# Mutating an antibody Fv against a NIPSNAP family protein

The target, a NIPSNAP family protein from Micrococcales: MTSELRTYTATPGKMDALMARFRDHTINLFIEHNMKSLGYWTPVGSPEVLIYLLEHDGDPKANWAAFGTDQRWIDTKAASETEGSLTAKIEAVLLEATDLYPLAEAK

The starting Fv, numbered sequentially along each chain: VH: QVQLQESGPGLVKPSETLSLTCAVSGYSISSLFGWGWIRQPPGKGLEWIGSIIYDWDTNYNPSLKSRVTISVDTSKNQFSLKLSSVTAADTAVYYCAGIGSLYYYFDNWGQGTLVTVSS VL: QSVLTQPPSVSAAPGQKVTISCSGSSSNIGFYDVSWYQQLPGTAPKLLIYDSNKRASGIPDRFSGSKSGTSATLGITGLQTGDEADYYCGTGALGENIVFGGGTKLEIK

The predicted pose of the binder on its target:
């Protein structure tokens, strides 16, 4: 299993819409594509930035390809972005576990 | 050493679809953060066409969005561009490029291929 | 017309230095980092500078970049005849565009 840390900077004025898209659509679609959410945060003092951690079952690039070509996601992204993208920046890092402090199993 | 090479027809008729492929050698295309296409009309500047990153987040130049599709085939180590309904204004050198670990810049460019739209 | 404004041309003698400006707005250079590309005659563009001030691999330290407010600058010292090329700035833009400047022709005289 591979983890992935993702950092989204919302387009100015679009953070509420971005979080709503995650809540109502994106998180459930991740589950269907072998991407389990481990947590979602904002940095202290940066309410326009969303940081989240995924656990991939299988190949992360295959999981993203299946998610990105899912017509439900395509339609959701298009519908939510009629006035432009909800995200101004997306940063991502694929992570390998170390033995320093093993993760507990997440539900 | 990463190398990118465009291929496809150098001459396309008006109203047809321009179709180009970028072959990547030197390492797996999957190790790139993203993939992009840029064009340059003869004697003019650079114009971004579109890009896709490894999570399939895809963006296209608004002026081209209705006519452009970018796709990635990791099994062939290639990515591609289709631009439909071309006119003479689409005559340009077309470049493919890789996006490294950072967005908003292109760190490895193909040598470019001239596509002429003419009847 | 380019969203990012560059001078059409600059010129200098070998051994001298030049700067090339790139002017934008708060929605592009003011929000995102800037990259610079060199295009030698008849060749593909090559990345010189990324993240506004970092040199790409293999680029000599006589090339430098900086950014202040909504403007960016490429500096080239110790000019050589092989530096004669077109230079482009590029950056992100709010609204999910990637934009380039119109290009600056550097002539070595």
């Amino acid at each position: 299993m591979t983890s992935e840390l993702r950092t989204y900077t919302a387009t100015p004025g679009k953070m509420d819409a971005l979080m709503a898209r995650f809540r109502d659509h994106t998180i459930n679609l991740f589950i269907e594509h072998n991407m389990k959410s481990l947590g979602y945060w904002t940095p202290v003092g940066s309410p326009e930035v969303l940081i989240y951690l995924l656990e991939h079952d299988g190949d992360p690039k295959a999981n993203w390809a299946a998610f990105g070509t899912d017509q439900r996601w395509i339609d959701t992204k298009a519908a939510s972005e009629t006035e432009g993208s909800l995200t101004a920046k997306i940063e991502a890092v694929l992570l390998e576990a170390t033995d320093l402090y093993p993760l507990a199993e997440a539900k | 050493q990463v190398q990118l090479q465009e291929s496809g027809p150098g001459l396309v008729k008006p109203s047809e679809t321009l179709s180009l492929t970028c072959a990547v050698s030197g390492y797996s295309i999957s190790s790139l953060f993203g993939w992009g296409w840029i064009r340059q009309p003869p004697g003019k500047g650079l114009e971004w066409i579109g890009s896709i990153i490894y999570d399939w987040d895809t963006n296209y130049n608004p002026s081209l969005k209705s006519r452009v599709t970018i796709s990635v085939d990791t099994s062939k180590n290639q990515f591609s561009l289709k631009l439909s309904s071309v006119t003479a204004a689409d005559t340009a050198v077309y470049y493919c490029a890789g996006i490294g670990s950072l967005y908003y810049y292109f760190d490895n460019w193909g040598q470019g291929t001239l596509v002429t739209v003419s009847s | 017309q380019s969203v990012l404004t560059q001078p059409p041309s600059v010129s200098a003698a070998p051994g001298q230095k030049v700067t090339i400006s790139c002017s934008g707005s708060s929605s592009n250079i003011g929000f995102y980092d800037v990259s610079w590309y060199q295009q030698l005659p008849g060749t593909a563009p090559k990345l010189l500078i990324y993240d506004s001030n970092k040199r790409a691999s293999g680029i000599p330290d006589r090339f430098s970049g900086s950014k202040s407010g909504t403007s960016a600058t490429l500096g080239i010292t110790g000019l050589q005849t092989g530096d004669e090329a077109d230079y482009y700035c590029g950056t992100g833009a709010l609204g999910e565009n990637i934009v380039f400047g119109g290009g600056t022709k550097l002539e070595i005289k």

Every structure and binding effect described here came from prediction rather than laboratory measurement.

## Step 1: heavy Asp55 to Trp, Trp56 to His and Thr58 to Ser; light Tyr32 to Trp

Once these mutations were in the sequence, predicted affinity was far lower, and no reliable complex emerged. Heavy Asp55 had formed a salt bridge with target Arg6, which tryptophan cannot do, although any of the mutations may have contributed. The starting design remained the template, the best design so far.

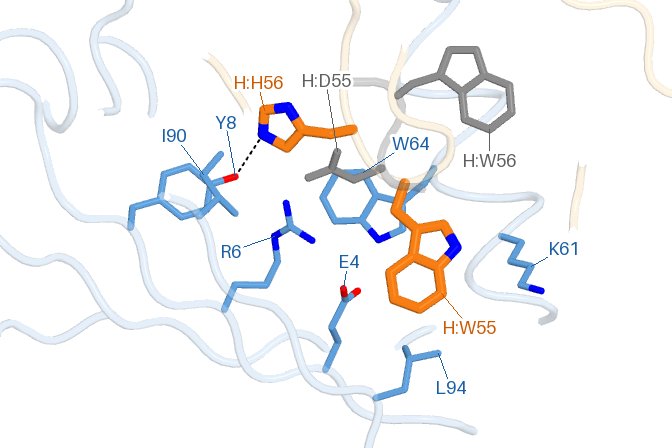
Heavy Asp55 to Trp and Trp56 to His (old gray, new orange), with target residues in blue, including Arg6 and Trp64. In every panel, a dashed line is a polar contact in that particular model; the description keeps to bonds found in a majority of the models.

## Step 2: heavy Ile53 to His

Relative to the template, predicted binding improved with heavy Ile53 to His, which was carried forward. Neither residue touched the target steadily, suggesting an indirect effect. Light Phe31 gained packing against target Thr9 and a backbone hydrogen bond to target Lys89, while heavy Leu102 replaced heavy Tyr54 against target Ala92.

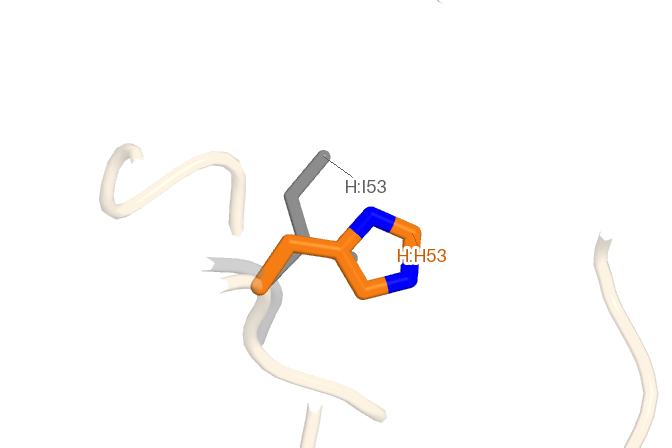
Heavy Ile53 to His, with no target residue near enough to draw.

## Step 3: heavy Ser30 to Arg and Asp55 to Glu; light Tyr32 to Ile and Leu94 to Tyr

The outcome was a large predicted loss of binding, with no dependable pose, and the template stood. Glutamate preserved the charge facing target Arg6 but lengthened its reach, and arginine may have been repelled by target Lys61. Neither explanation was tested alone.

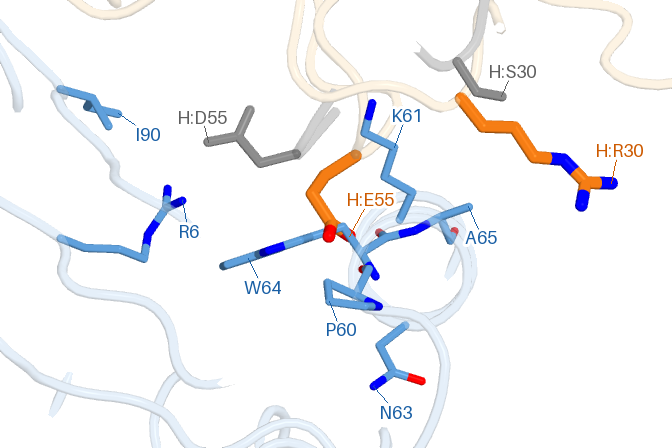
Heavy Asp55 to Glu and Ser30 to Arg, overlaid on the earlier pose near target Arg6, Lys61 and Trp64.

## Step 4: heavy Tyr54 to His

Once histidine replaced heavy Tyr54, computed affinity was lower, so tyrosine stayed. It had hydrogen-bonded to target Glu4 and rested against target Lys61 and Trp64. Histidine only grazed Glu4 and Trp64, probably because its smaller ring fell short.

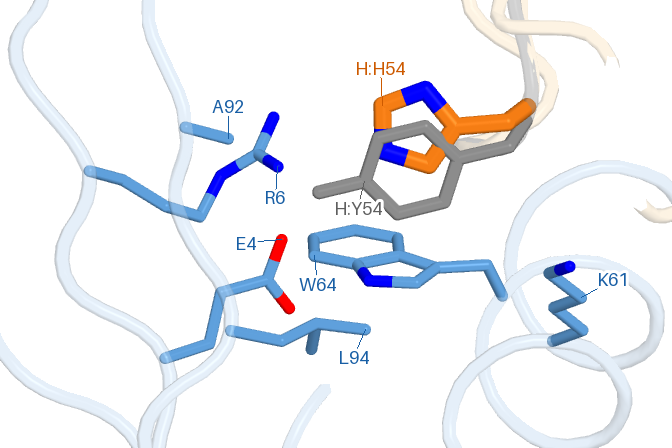
Heavy Tyr54 to His beside target Glu4, Lys61 and Trp64.

## Step 5: heavy Tyr54 to Ile

Against the template, modelled binding deteriorated sharply with heavy Tyr54 to Ile, which was discarded. Isoleucine retained only the packing against target Lys61. Together with histidine, it suggested that this site favored a large aromatic ring whose polar tip could reach target Glu4.

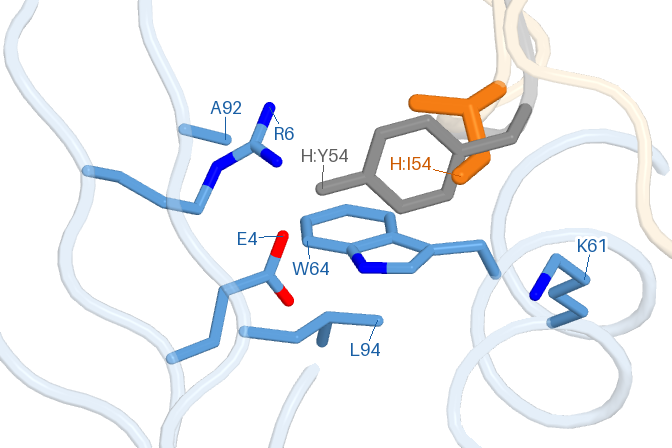
Heavy Tyr54 to Ile beside target Glu4, Lys61 and Trp64.

## Step 6: heavy Leu32 to His, Asp55 to Glu and Trp56 to Tyr; light Tyr32 to Gln

The result was a large loss of predicted binding, with no trustworthy placement, and the template was retained. Heavy Trp56 had covered target Trp64, Ala65, Gly68 and Thr69, a helical patch whose small residues leave room for a broad ring. Tyrosine may have covered it less well, though its effect could not be separated from the others.

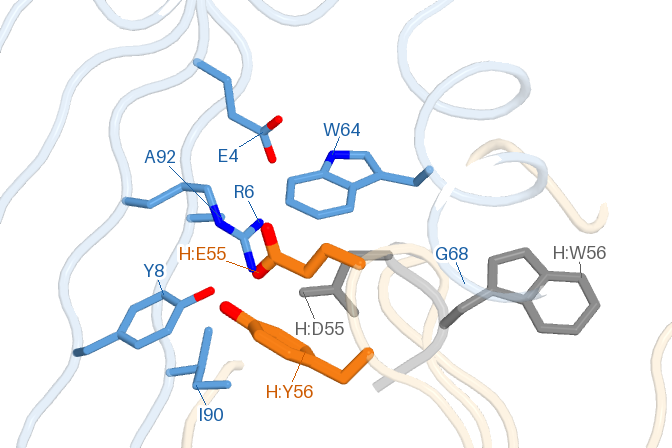
Heavy Trp56 to Tyr and Asp55 to Glu, overlaid on the earlier pose near target Arg6, Trp64 and Gly68.

## Step 7: heavy Leu32 to Tyr and Tyr54 to Arg; light Phe31 to Asp

With these mutations in place, expected affinity was far lower and the pose uncertain, so none was kept. Light Phe31 had lain against target Thr9, Pro12, Ala88 and Lys89, packing that a small, charged aspartate would hardly reproduce. Losing heavy Tyr54 probably added to the cost.

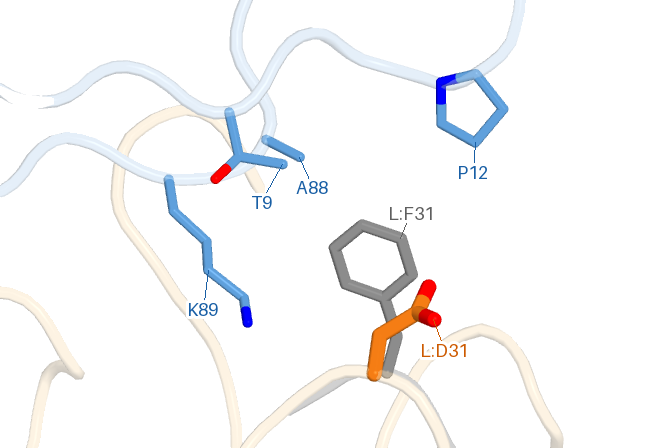
Light Phe31 to Asp, overlaid on the earlier pose near target Thr9, Pro12, Ala88 and Lys89.

## Step 8: heavy Ile29 to Asp and Tyr103 to Phe; light Asn97 to Arg

Compared with the template, predicted binding improved, and all three mutations were adopted. Light Arg97 hydrogen-bonded to the backbone of target Thr87 and Ala88, whereas the shorter asparagine had made no lasting contact. Heavy Phe103 kept tyrosine's packing against target Glu91 and added Ile90, while heavy Asp29 brushed target Lys61.

Heavy Tyr104 also gained a hydrogen bond to the target Ala88 backbone, although heavy Ser30 lost its bond to target Lys61. Closer engagement of the target strand plausibly helped, but no single mutation could be credited.

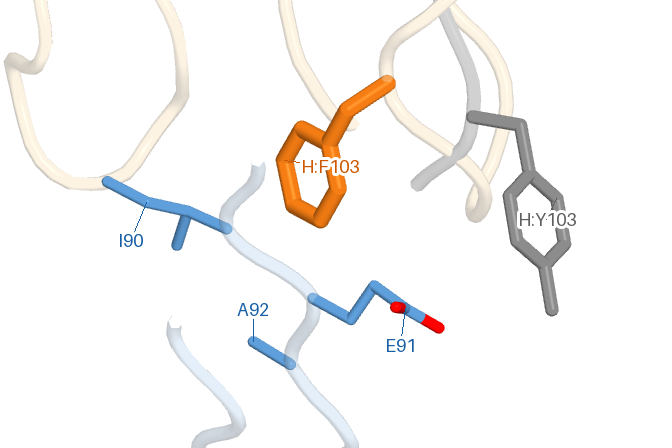
Heavy Tyr103 to Phe beside target Ile90, Glu91 and Ala92.

## Step 9: heavy Phe103 to Trp and Tyr104 to Leu; light Arg97 to Tyr

The outcome was no real change in computed binding, and the template stood. Heavy Trp103 still met target Ile90, but heavy Leu104 and light Tyr97 made no stable contacts. Their predecessors' hydrogen bonds to the target backbone were apparently either dispensable or offset in ways the contacts did not reveal.

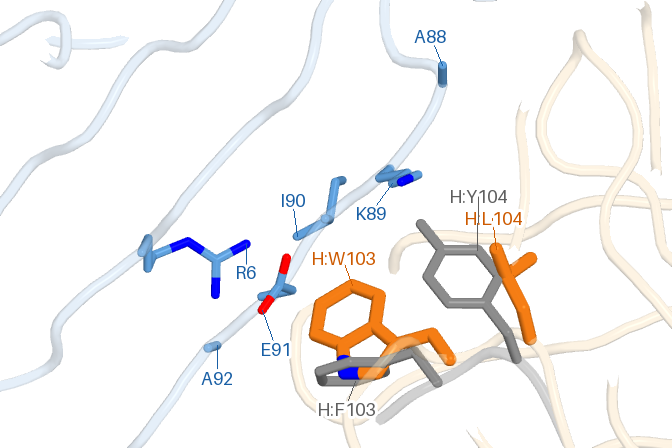
Heavy Phe103 to Trp and Tyr104 to Leu along target Ala88 through Ala92.

## Step 10: heavy Asp29 to Leu, Asp57 to Gln and Tyr104 to Phe; light Tyr32 to His

Once these mutations were introduced, predicted affinity was much lower, and they were dropped. Heavy Phe104 and light His32 still leaned on target Lys89, but both tyrosines' hydrogen bonds to the target backbone vanished. Since heavy Tyr104 had been replaceable in step 9, light Tyr32 seemed the likelier source of the loss.

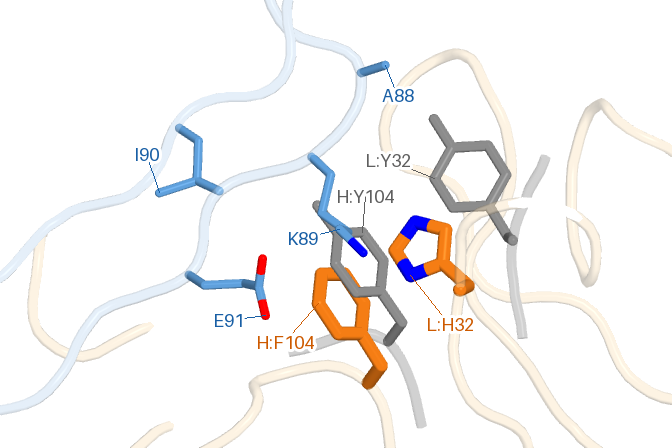
Heavy Tyr104 to Phe and light Tyr32 to His beside target Ala88, Lys89 and Ile90.

## Step 11: heavy Asp57 to Glu

Relative to the template, modelled binding persisted essentially unchanged with heavy Asp57 to Glu, so aspartate stayed. It had only skimmed target Lys77 and Ile90, whereas the longer glutamate formed a salt bridge with the former and packed against the latter. The cost of desolvating and ordering flexible charged side chains may have cancelled the benefit.

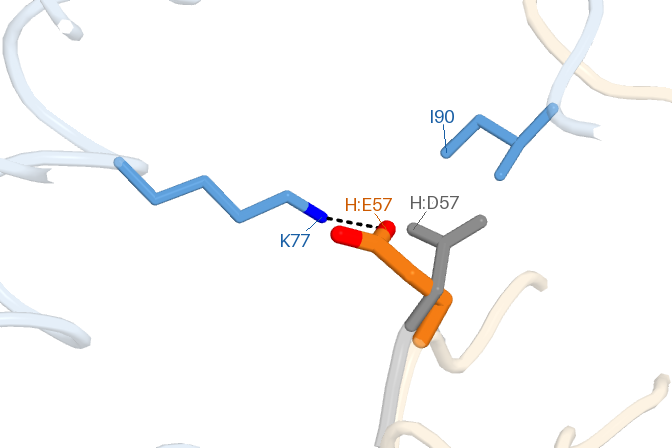
Heavy Asp57 to Glu beside target Lys77 and Ile90.

## Step 12: heavy Ser101 to Arg

The result of heavy Ser101 to Arg was no appreciable change in predicted binding, and serine was retained. Neither residue engaged the target consistently. Nearby, heavy Leu102 took over the contact with target Glu91 from heavy Phe103, and heavy Tyr104 lost its packing against target Lys89.

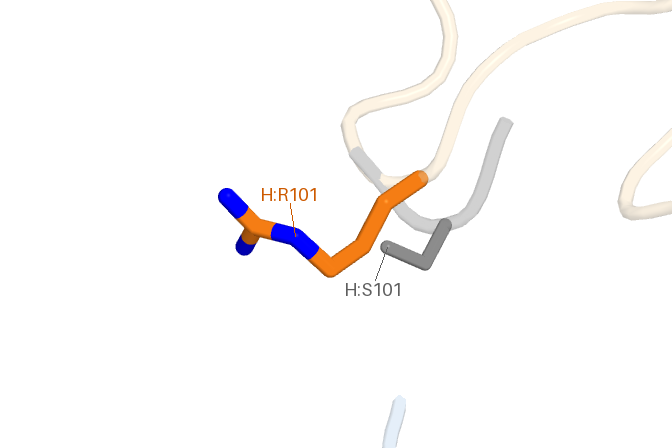
Heavy Ser101 to Arg, with no target residue near enough to draw.

## Step 13: heavy Phe33 to Leu, Asp57 to Asn, Ile99 to Gly and Leu102 to Thr

With these mutations in the sequence, computed affinity was higher, and the variant became the template. Heavy Asn57, like aspartate, only grazed target Lys77 and Ile90, and the other positions had no persistent contact before or after. The contacts did not explain the gain; smaller side chains may have let the loops settle differently.

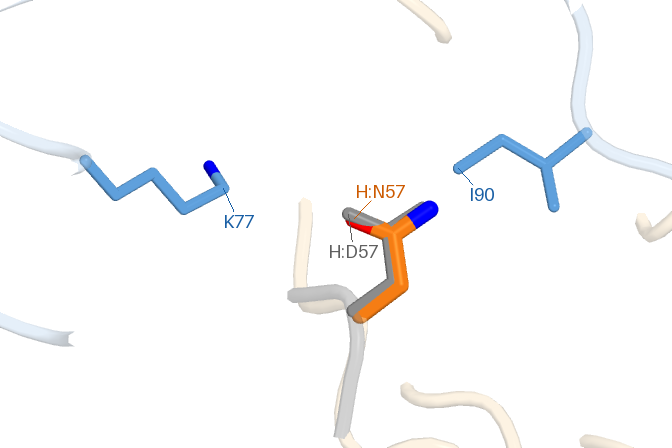
Heavy Asp57 to Asn beside target Lys77 and Ile90.

## Step 14: heavy Asn57 to Phe and Thr102 to Lys; light Tyr32 to Met and Gly95 to Trp

Against the template, predicted binding deteriorated greatly, and the variant was set aside. Heavy Phe57 reached target Trp73 and Ile90, heavy Lys102 met target Glu91, and light Trp95 covered target Thr11, Gly84 and Ser85. However, light Met32 lacked tyrosine's hydrogen bond and packing with target Ala88, and light Phe31 lost packing against target Pro12 and Lys89. The added contacts apparently could not compensate.

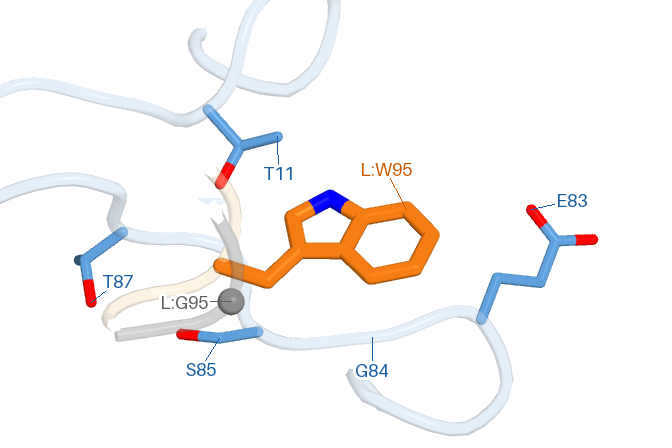
Light Gly95 to Trp beside target Thr11, Gly84 and Ser85.

## Step 15: heavy Asp55 to Tyr, Trp56 to Gln and Tyr104 to Glu; light Tyr32 to Arg

The outcome was a large predicted loss of binding, without a credible pose, so the template stayed. The mutations removed the acidic partner of target Arg6 and the indole on the target helix, and put a positive charge where light Tyr32 had met target Lys89. Any of these could have mattered.

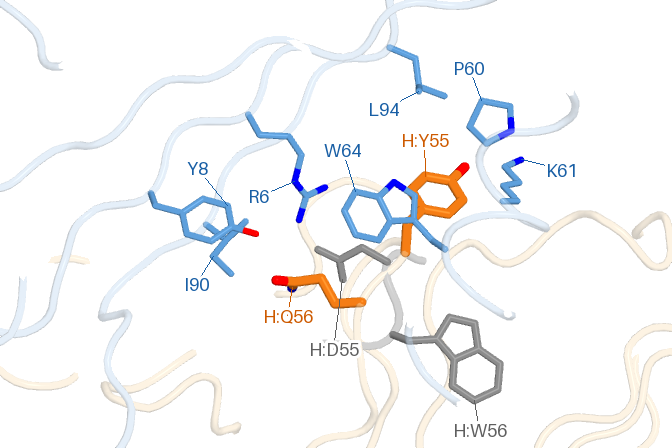
Heavy Asp55 to Tyr and Trp56 to Gln near target Arg6, Lys61 and Trp64.

## Step 16: heavy Trp56 to Val and Tyr104 to Phe; light Phe31 to Leu and Glu96 to Gln

Once these mutations were made, expected affinity was far lower, and none was adopted. Heavy Val56 scarcely reached the helix that tryptophan had covered, and light Leu31 kept only the backbone hydrogen bond to target Lys89. Light Gln96 still bonded to target Thr87 but lost Ser85, while heavy Phe104 packed much as before. Shrinking two aromatic surfaces was a plausible cause.

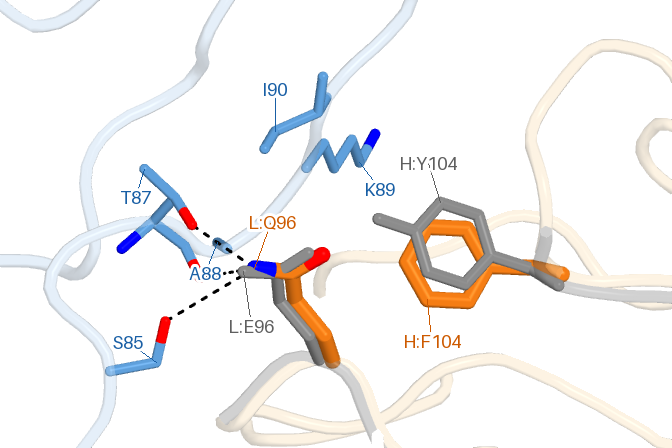
Light Glu96 to Gln and heavy Tyr104 to Phe near target Ser85, Thr87 and Lys89.

## The final design and what the predictions favored

The best design came from step 13 and was predicted to bind far better than the start: VH: QVQLQESGPGLVKPSETLSLTCAVSGYSDSSLLGWGWIRQPPGKGLEWIGSIHYDWNTNYNPSLKSRVTISVDTSKNQFSLKLSSVTAADTAVYYCAGGGSTFYYFDNWGQGTLVTVSS VL: QSVLTQPPSVSAAPGQKVTISCSGSSSNIGFYDVSWYQQLPGTAPKLLIYDSNKRASGIPDRFSGSKSGTSATLGITGLQTGDEADYYCGTGALGERIVFGGGTKLEIK

It carried heavy Asp29, Leu33, His53, Asn57, Gly99, Thr102 and Phe103, together with light Arg97.

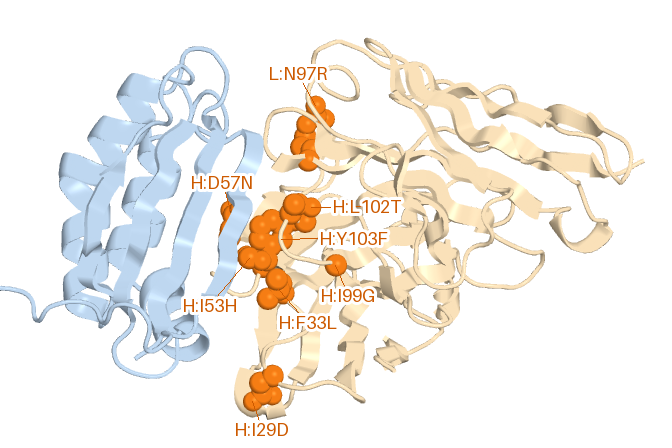
The final complex, with the target pale blue, the binder pale orange and the mutated side chains as orange spheres.

On the heavy chain, the predictions most clearly favored Tyr54, with its ring against target Lys61 and Trp64 and a hydrogen bond to target Glu4. Combined mutations also pointed, less directly, to a short acid at heavy 55 for target Arg6 and a broad aromatic at heavy 56 for the helix.

On the light chain, similar evidence favored Phe31 and Tyr32 around target Ala88 and Lys89, pairing aromatic packing with backbone hydrogen bonds, and a polar side chain such as Glu96 for target Ser85 and Thr87.

Predicted gains came from mutations around these anchors that left them in place. The predictions argued against shrinking the aromatic anchors, trading them for bulk elsewhere, or counting on an extra salt bridge to target Lys77.